# Nanobody recognition of a HicB-like antitoxin

The target was a HicB-like antitoxin domain-containing protein from the Microgenomates group.

Target sequence: MDTRVHSYRVIIEKESQKKGFVYVAYAPTLGISDFGKTIDEAVKNIEKAIKLFLETLIELKKPIPDPDSDEYFVTTSKVKILSSAV

Starting nanobody, numbered sequentially along the chain: QVQLQESGGGLVQAGDSLRLSCAASGRTFRTNNMGWFRQAPGKEREFVAASGSIDLIADSVKGRFTISRNNAKNTVYLQMNSLKPEDTAVYYCVAAPNLFYLYLGLPGRLEYWGQGTQVTVSS

Here is the predicted structure of the unmutated complex.
Amino acid sequence: MDTRVHSYRVIIEKESQKKGFVYVAYAPTLGISDFGKTIDEAVKNIEKAIKLFLETLIELKKPIPDPDSDEYFVTTSKVKILSSAV
Amino acid sequence: QVQLQESGGGLVQAGDSLRLSCAASGRTFRTNNMGWFRQAPGKEREFVAASGSIDLIADSVKGRFTISRNNAKNTVYLQMNSLKPEDTAVYYCVAAPNLFYLYLGLPGRLEYWGQGTQVTVSS
């Protein structure tokens, strides 16, 4: 059995609910997410979800997506534009 | 709140085709995977098909049903060919954060359901 570590990027955002919000962790390469009331809970939950996803692909004899690169940088760009009332 | 609206159900004869559609009113990461369950009278709900990073079809309908998706419209389609009386059921659109919550039928993880559309196949 191969026990190699498979790295996949996770993006965490707040998501509004009827009351309050949750933290949603999204793995873009796999197209899956999970959530929690805290960032740590969301990270823990998406890690479990990724493991289930990969193990199920293996059971179905389907390809596992290539791991994401370890070199990864994220920032936010703010751009002001003129809004037209078209 | 994301809402799911099914359409395309109806009464048809055995051998006919139908195409179900399900439009989502919005998109979140938690509704990124969409699929279909069905429930015949007196039976438990069963998985039919799901679309996410890959597409999955239940063995009972493989070769007759296909799933497709238009991401720009937040819409998933179920093409049902060679319909049989045993396909008679209420078909539910479902959305989930993980494709395999749909495929494995994990009801505690399936929060977003449509109201369902009736498909009736007469012999």
């Amino acid at each position: 059995m191969d026990t190699r570590v498979h790295s996949y990027r996770v993006i965490i955002e707040k998501e509004s609910q009827k009351k309050g919000f949750v933290y949603v962790a999204y793995a873009p390469t796999l197209g899956i997410s999970d959530f929690g009331k805290t960032i740590d809970e969301a990270v823990k939950n998406i890690e479990k979800a990724i493991k289930l996803f990969l193990e199920t692909l293996i059971e179905l004899k389907k390809p596992i997506p290539d791991p994401d690169s370890d070199e990864y940088f994220v920032t936010t760009s703010k751009v002001k534009i003129l809004s037209s009332a078209v | 709140q994301v809402q799911l609206q099914e359409s395309g159900g109806g009464l048809v004869q055995a051998g006919d085709s139908l195409r179900l559609s399900c439009a989502a009113s919005g998109r979140t990461f938690r509704t990124n995977n969409m699929g279909w369950f069905r429930q015949a009278p007196g039976k438990e709900r069963e998985f039919v098909a799901a679309s996410g990073s890959i597409d999955l079809i239940a063995d009972s309908v493989k070769g007759r049903f296909t799933i497709s998706r238009n991401n720009a419209k937040n819409t998933v389609y179920l093409q049902m060919n060679s319909l049989k009386p045993e396909d008679t059921a209420v078909y539910y659109c479902v959305a989930a954060p993980n494709l395999f919550y749909l495929y494995l039928g994990l009801p505690g993880r399936l929060e977003y359901w449509g109201q369902g559309t009736q498909v009736t196949v007469s012999s």

All structures and outcomes here were computed from models of the interface, not measured.

1. The substitution I54V, in the nanobody's CDR2, weakened predicted binding. Isoleucine had rested against target K62, whereas valine, one carbon shorter, made no steady contact and probably lacked the reach. The starting design remained the current lead.

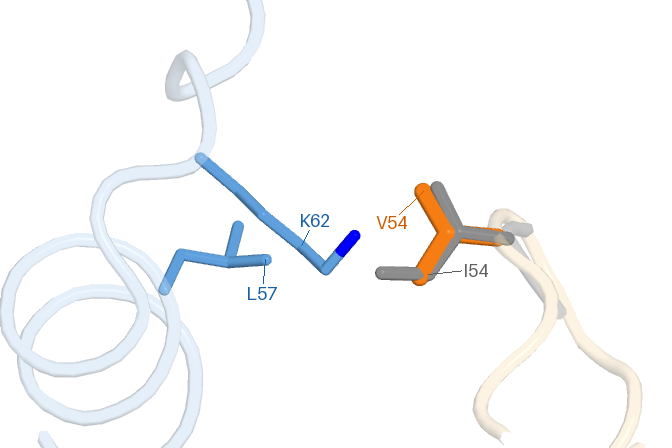
I54V beside target L57 and K62, with the old side chain in gray, the new one in orange and target residues in blue. Throughout, dashed lines are the polar contacts of just the one model drawn; the text follows the consensus of the predictions, so the two can differ.

2. With I54P, predicted binding was also weaker. Proline touched target L57 as well as K62, but the neighbouring binder S53 lost its hydrogen bond to the backbone of target L30. The rigid ring may have bent the loop away from that bond.

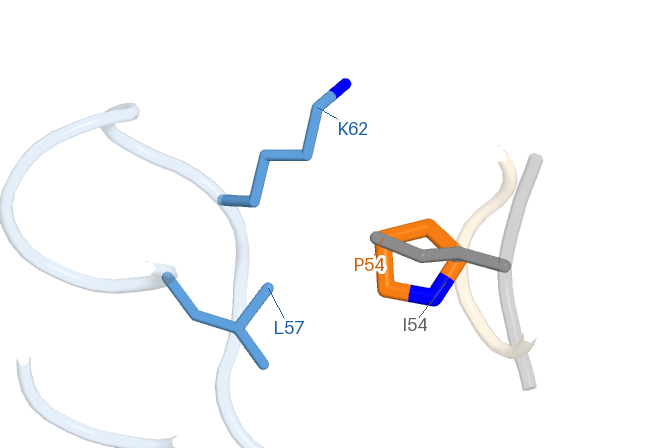
I54P with target L57 and K62.

3. F100Y, in CDR3, made predicted binding much weaker. Phenylalanine had lain on a largely nonpolar helical patch formed by target F53, T56, L57 and L60. The variant could not be placed reliably, so a penalty for burying the added hydroxyl was only a plausible explanation.

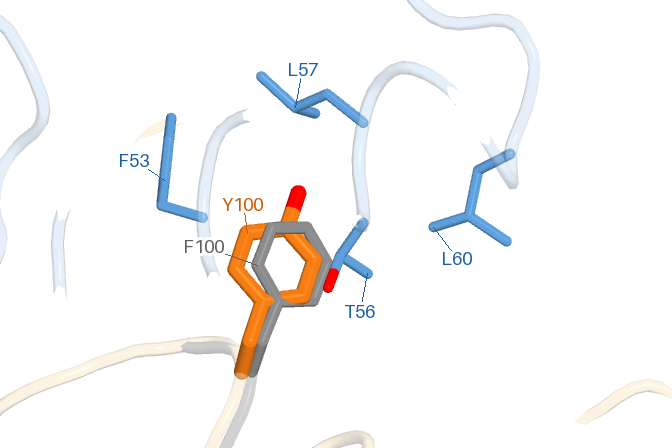
F100Y with target F53, T56, L57 and L60.

4. The CDR3 pair P97L+Y103N gave much weaker predicted binding. Binder P97 had contacted target S33 and shared a backbone hydrogen bond with it, while binder Y103 had leaned on target L60. No trustworthy arrangement of the complex emerged, and neither substitution could be blamed alone.

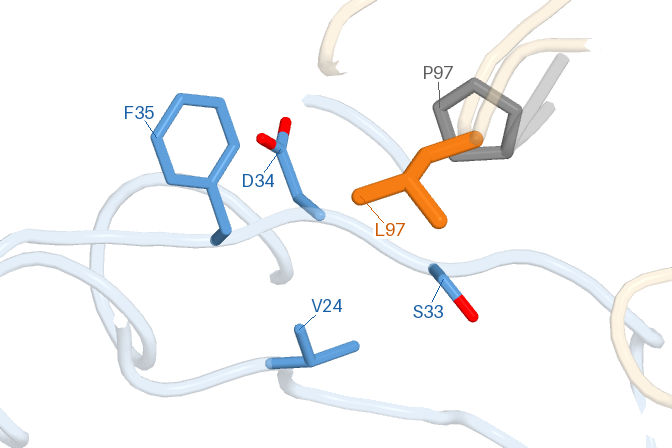
P97L with target V24, S33, D34 and F35.

5. F29Y+R109K strengthened predicted binding and became the current lead. In CDR1, tyrosine kept phenylalanine's contacts with target V24 and Y26 and the backbone hydrogen bond to S33, while also touching and hydrogen bonding to target E13. In CDR3, arginine's salt bridge to target D34 disappeared, and lysine found no steady partner. A hydroxyl suits a neighbouring carboxylate, but the paired change left the source of the gain unresolved.

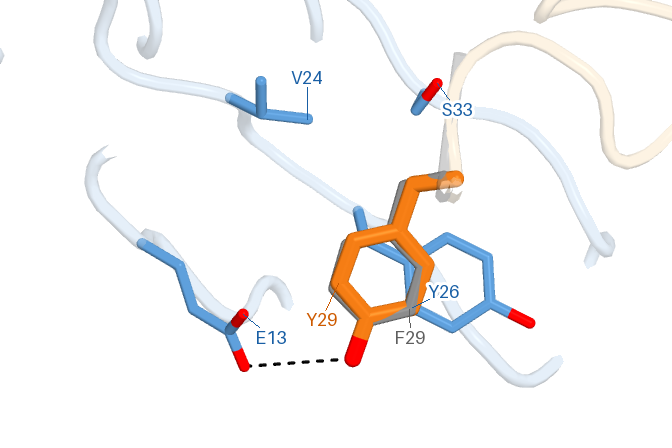
F29Y with target E13, V24, Y26 and S33.

6. Y103L left predicted binding weaker than that of the new lead. The CDR3 tyrosine had rested on target L60, which leucine only grazed, and binder L56 lost contact with target K62. A new hydrogen bond from binder T28 to target E15 did not compensate. The ring's longer reach probably helped cover the helix.

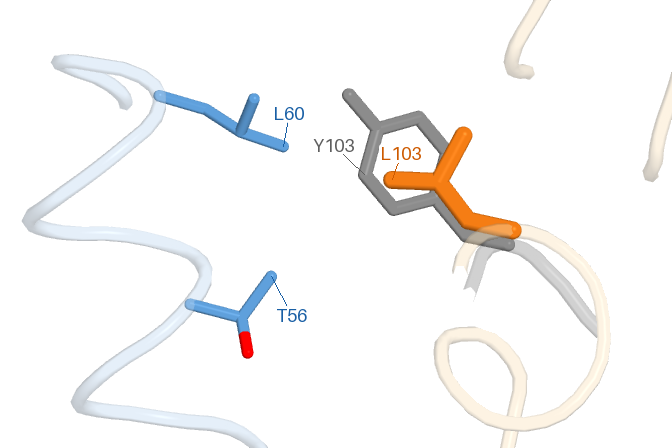
Y103L with target T56 and L60.

7. F100Y, now made in the current lead, again produced much weaker predicted binding. Tyrosine retained the contacts with target F53, T56 and L57 but lost L60, while binder R30 gained a hydrogen bond to the backbone of target S16. With so much packing preserved, the result suggested that the patch tolerated the hydroxyl's polarity or extra length poorly.

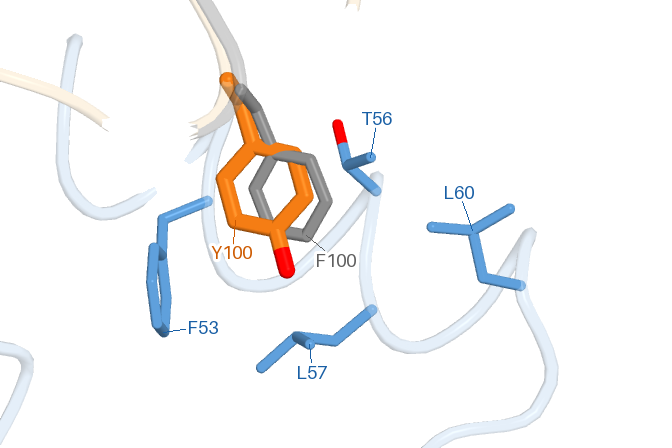
F100Y beside target F53, T56, L57 and L60.

8. Predicted binding weakened with L104M in CDR3. Leucine had only brushed target L52 and T56, whereas methionine settled against T56, and binder N32 gained a hydrogen bond to target Y26. However, binder Y101 lost contact with target L52, as did binder L56 with target K62. The longer side chain may have improved its own fit at the expense of others.

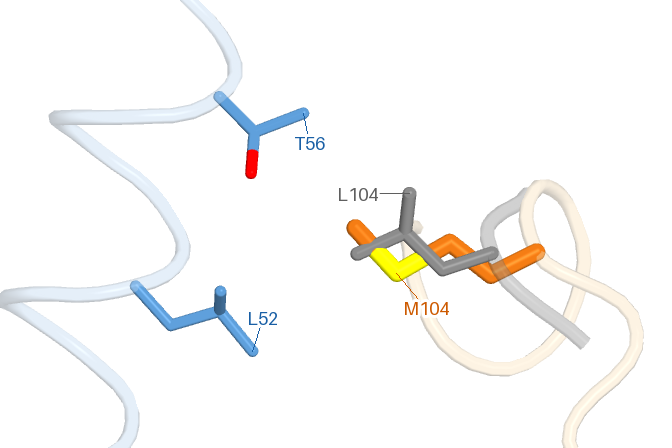
L104M with target L52 and T56.

9. N32T+L104I led to much weaker predicted binding. In CDR1, threonine replaced asparagine's glancing contacts with target Y26 and G31 with a hydrogen bond to the G31 backbone, and binder T28 gained one to target E15. Isoleucine lost leucine's light touch on the helix, and binder Y101 lost its hydrogen bond to target D34. These losses may have outweighed the new bonds, although the two substitutions were not tested separately.

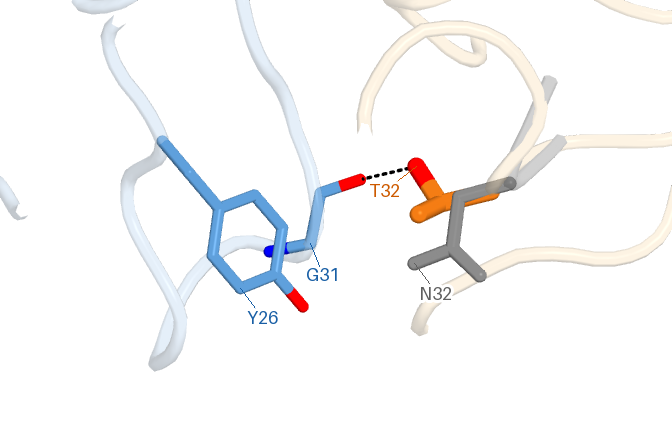
N32T with target Y26 and G31.

10. N98M greatly weakened predicted binding. This CDR3 asparagine had sat against I32 on a target strand, and the methionine variant yielded no dependable model of the complex. The site perhaps required a short, polar side chain despite its nonpolar neighbour.

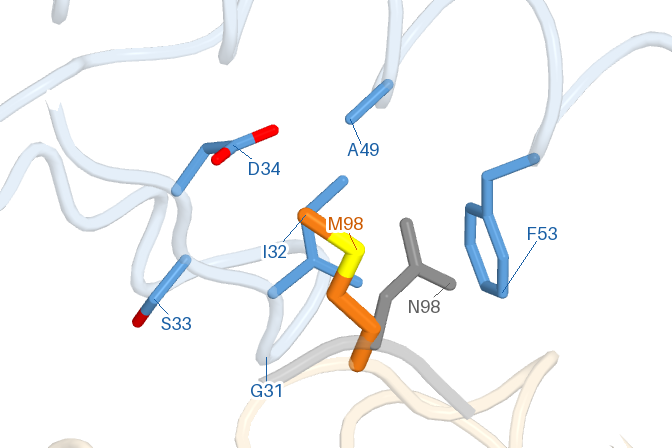
N98M with target G31, I32, S33, D34, A49 and F53.

11. After F100K, predicted binding was much weaker. The variant's position on the target was uncertain, leaving no contacts to compare. Lysine would have brought a charge to the patch around target F53 and L57 that phenylalanine had covered, where shedding water was probably costly.

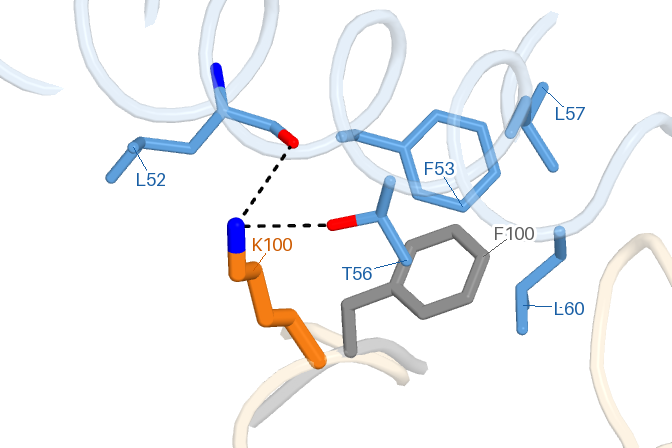
F100K with target L52, F53, T56, L57 and L60.

12. F100V gave stronger predicted binding and was carried forward. Valine kept target F53 and T56, gave up L57 and L60, and picked up L52. Binder I54 and L56 took over the contacts with target L57 and L60, respectively, and binder N98 gained a hydrogen bond to the backbone of target A49. A smaller, still nonpolar side chain apparently let both CDR2 and CDR3 fit the helix more closely.

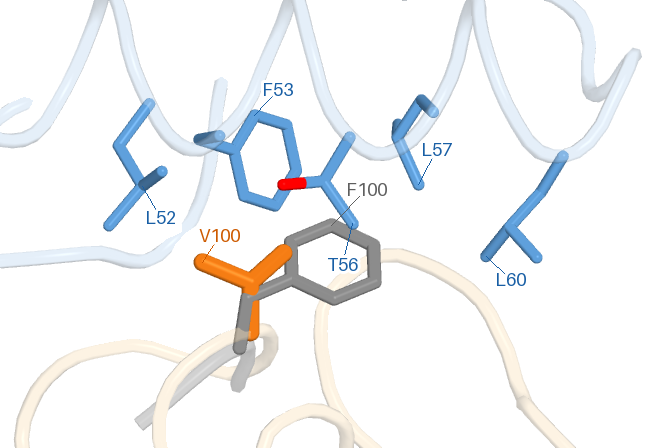
F100V with target L52, F53, T56, L57 and L60.

13. Y29S left predicted binding about the same, and the current lead kept its tyrosine. Serine lost the contacts with target E13, V24 and Y26, but preserved the backbone bond to S33 and formed a hydrogen bond to E15. Either that bond compensated or the ring contributed less than its contacts suggested.

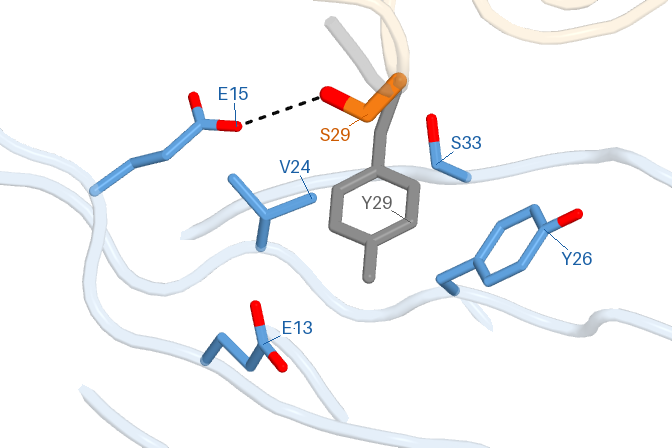
Y29S with target E13, E15, V24, Y26 and S33.

14. Much weaker predicted binding followed N98Y. Asparagine had both touched target I32 and bonded to the backbone of A49, whereas the tyrosine variant could not be positioned with confidence. Together with round 10, this suggested little room for a larger residue between strand and helix.

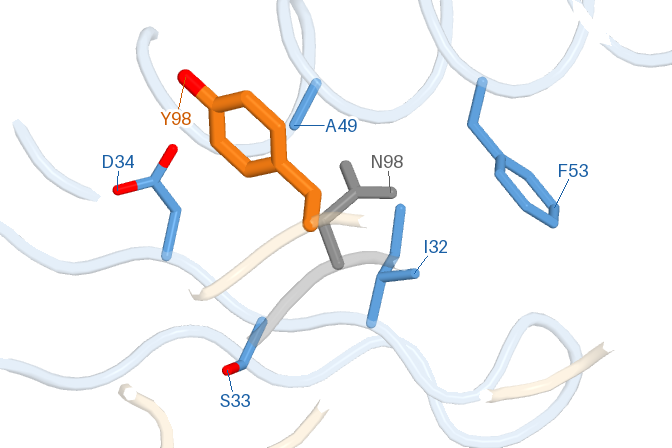
N98Y with target I32, S33, D34, A49 and F53.

15. R30Q, in CDR1, made little difference to predicted binding and was not retained. Arginine had formed a salt bridge with target E15 and lain against F35, which glutamine merely skimmed. Binder Y29 traded its packing against target E13 and its backbone bond to S33 for packing against S33, which binder P97 lost. The salt bridge seemed dispensable, perhaps because water competed for both charges.

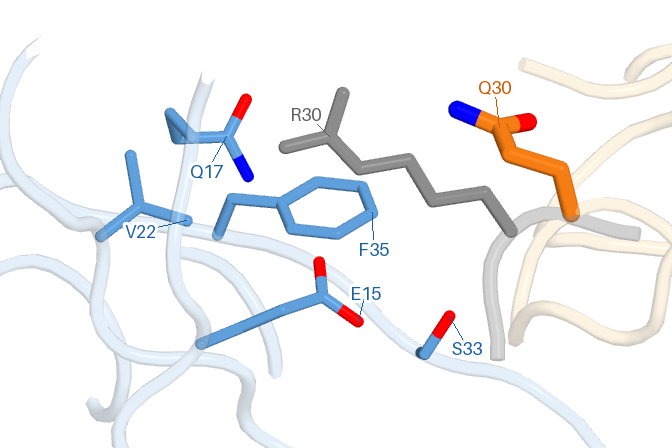
R30Q with target E15, Q17, V22, S33 and F35.

16. With Y29N+S53R, predicted binding was essentially unchanged, so the current lead stood. Of tyrosine's interactions, asparagine kept only the backbone bond to target S33. In CDR2, arginine exchanged serine's hydrogen bond to the backbone of target L30 for one to that of target T29, and lay along L30 and P65. Gains in one loop may have offset losses in the other.

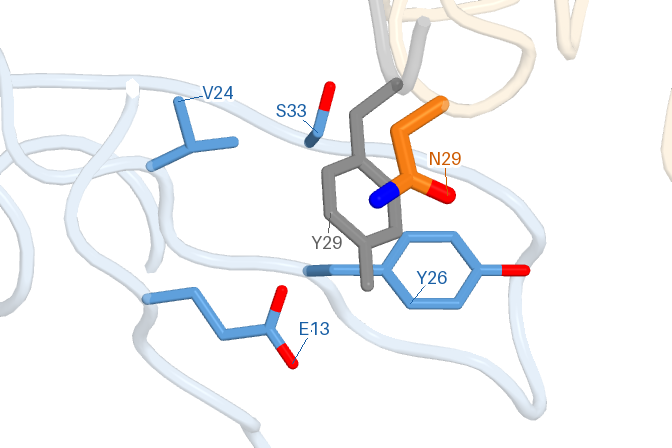
Y29N with target E13, V24, Y26 and S33.

17. P97K made predicted binding stronger and joined the current lead. Lysine preserved proline's packing and backbone hydrogen bond with target S33, extended along D34 and F35, and formed a salt bridge with D34. Binder Y29 lost its backbone bond to target S33. A long aliphatic stem with a positive tip probably suited this strand, whose aspartate had lost its arginine partner in round 5.

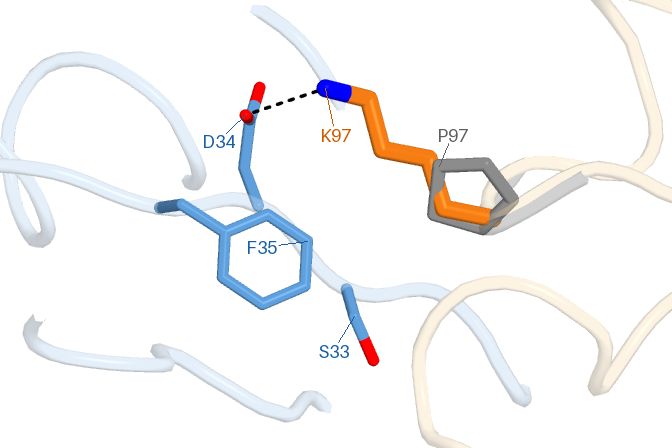
P97K with target S33, D34 and F35.

18. R30V+Y103I resulted in weaker predicted binding and was set aside. Valine lost arginine's contacts with target E15 and F35, and isoleucine only grazed L57 and L60, whereas tyrosine had covered T56 and L60. Binder Y29, K97 and Y101 also lost packing. New links from binder R27, N32 and I54 to target E15, Y26 and K62, respectively, did not make up the difference. Rounds 6 and 15 pointed to the missing tyrosine as the likelier cause, without proving it.

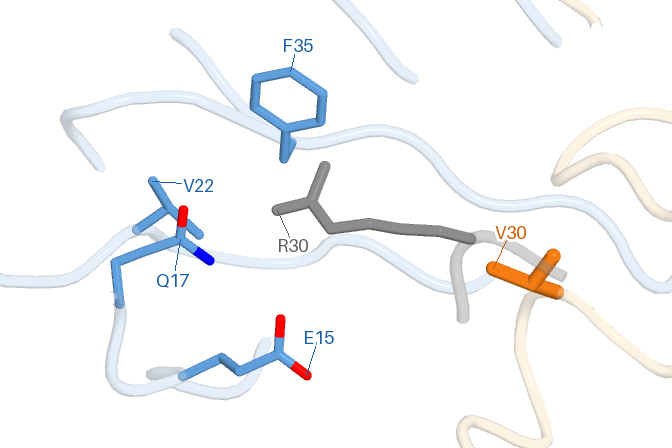
R30V with target E15, Q17, V22 and F35.

The best design was the lead from round 17, carrying F29Y+P97K+F100V+R109K. Its interface was modelled with confidence, and its predicted binding was much stronger than that of the starting nanobody.

Final sequence: QVQLQESGGGLVQAGDSLRLSCAASGRTYRTNNMGWFRQAPGKEREFVAASGSIDLIADSVKGRFTISRNNAKNTVYLQMNSLKPEDTAVYYCVAAKNLVYLYLGLPGKLEYWGQGTQVTVSS

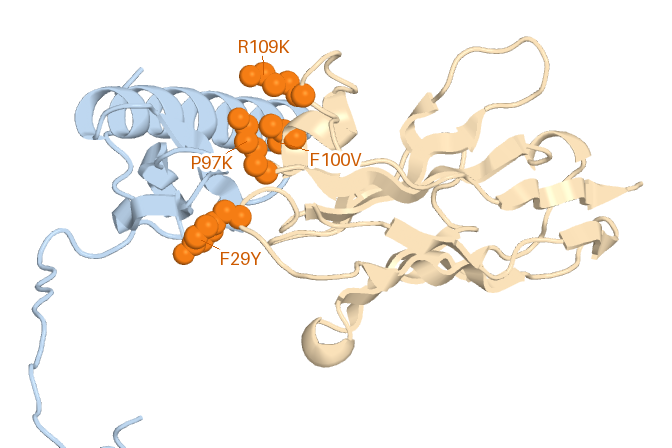
The final complex, with the target in pale blue, the binder in pale orange and the side chains that differ from the start as orange spheres.

The predictions favored a binder whose CDR3 engaged both the target strand from I32 to F35 and the helical face from A49 to L60. At binder position 97, they preferred a lysine that combined backbone pairing with a salt bridge to target D34. Position 98 was best left as a compact, polar asparagine, and position 100 did best with a small, nonpolar valine. Binder L99, Y101, Y103 and L104 completed the cover of the helix, supported by I54 and L56 from CDR2. Binder positions 29 and 30 were more forgiving and accepted smaller polar residues with little change.

The models disfavored a hydroxyl-bearing ring or a positive charge at binder position 100, larger residues at 98, loss of the tyrosine at 103, and even conservative replacements of I54 or L104. Several variants gained a hydrogen bond yet had weaker predicted binding, so new polar contacts were best judged alongside what the rest of the interface lost.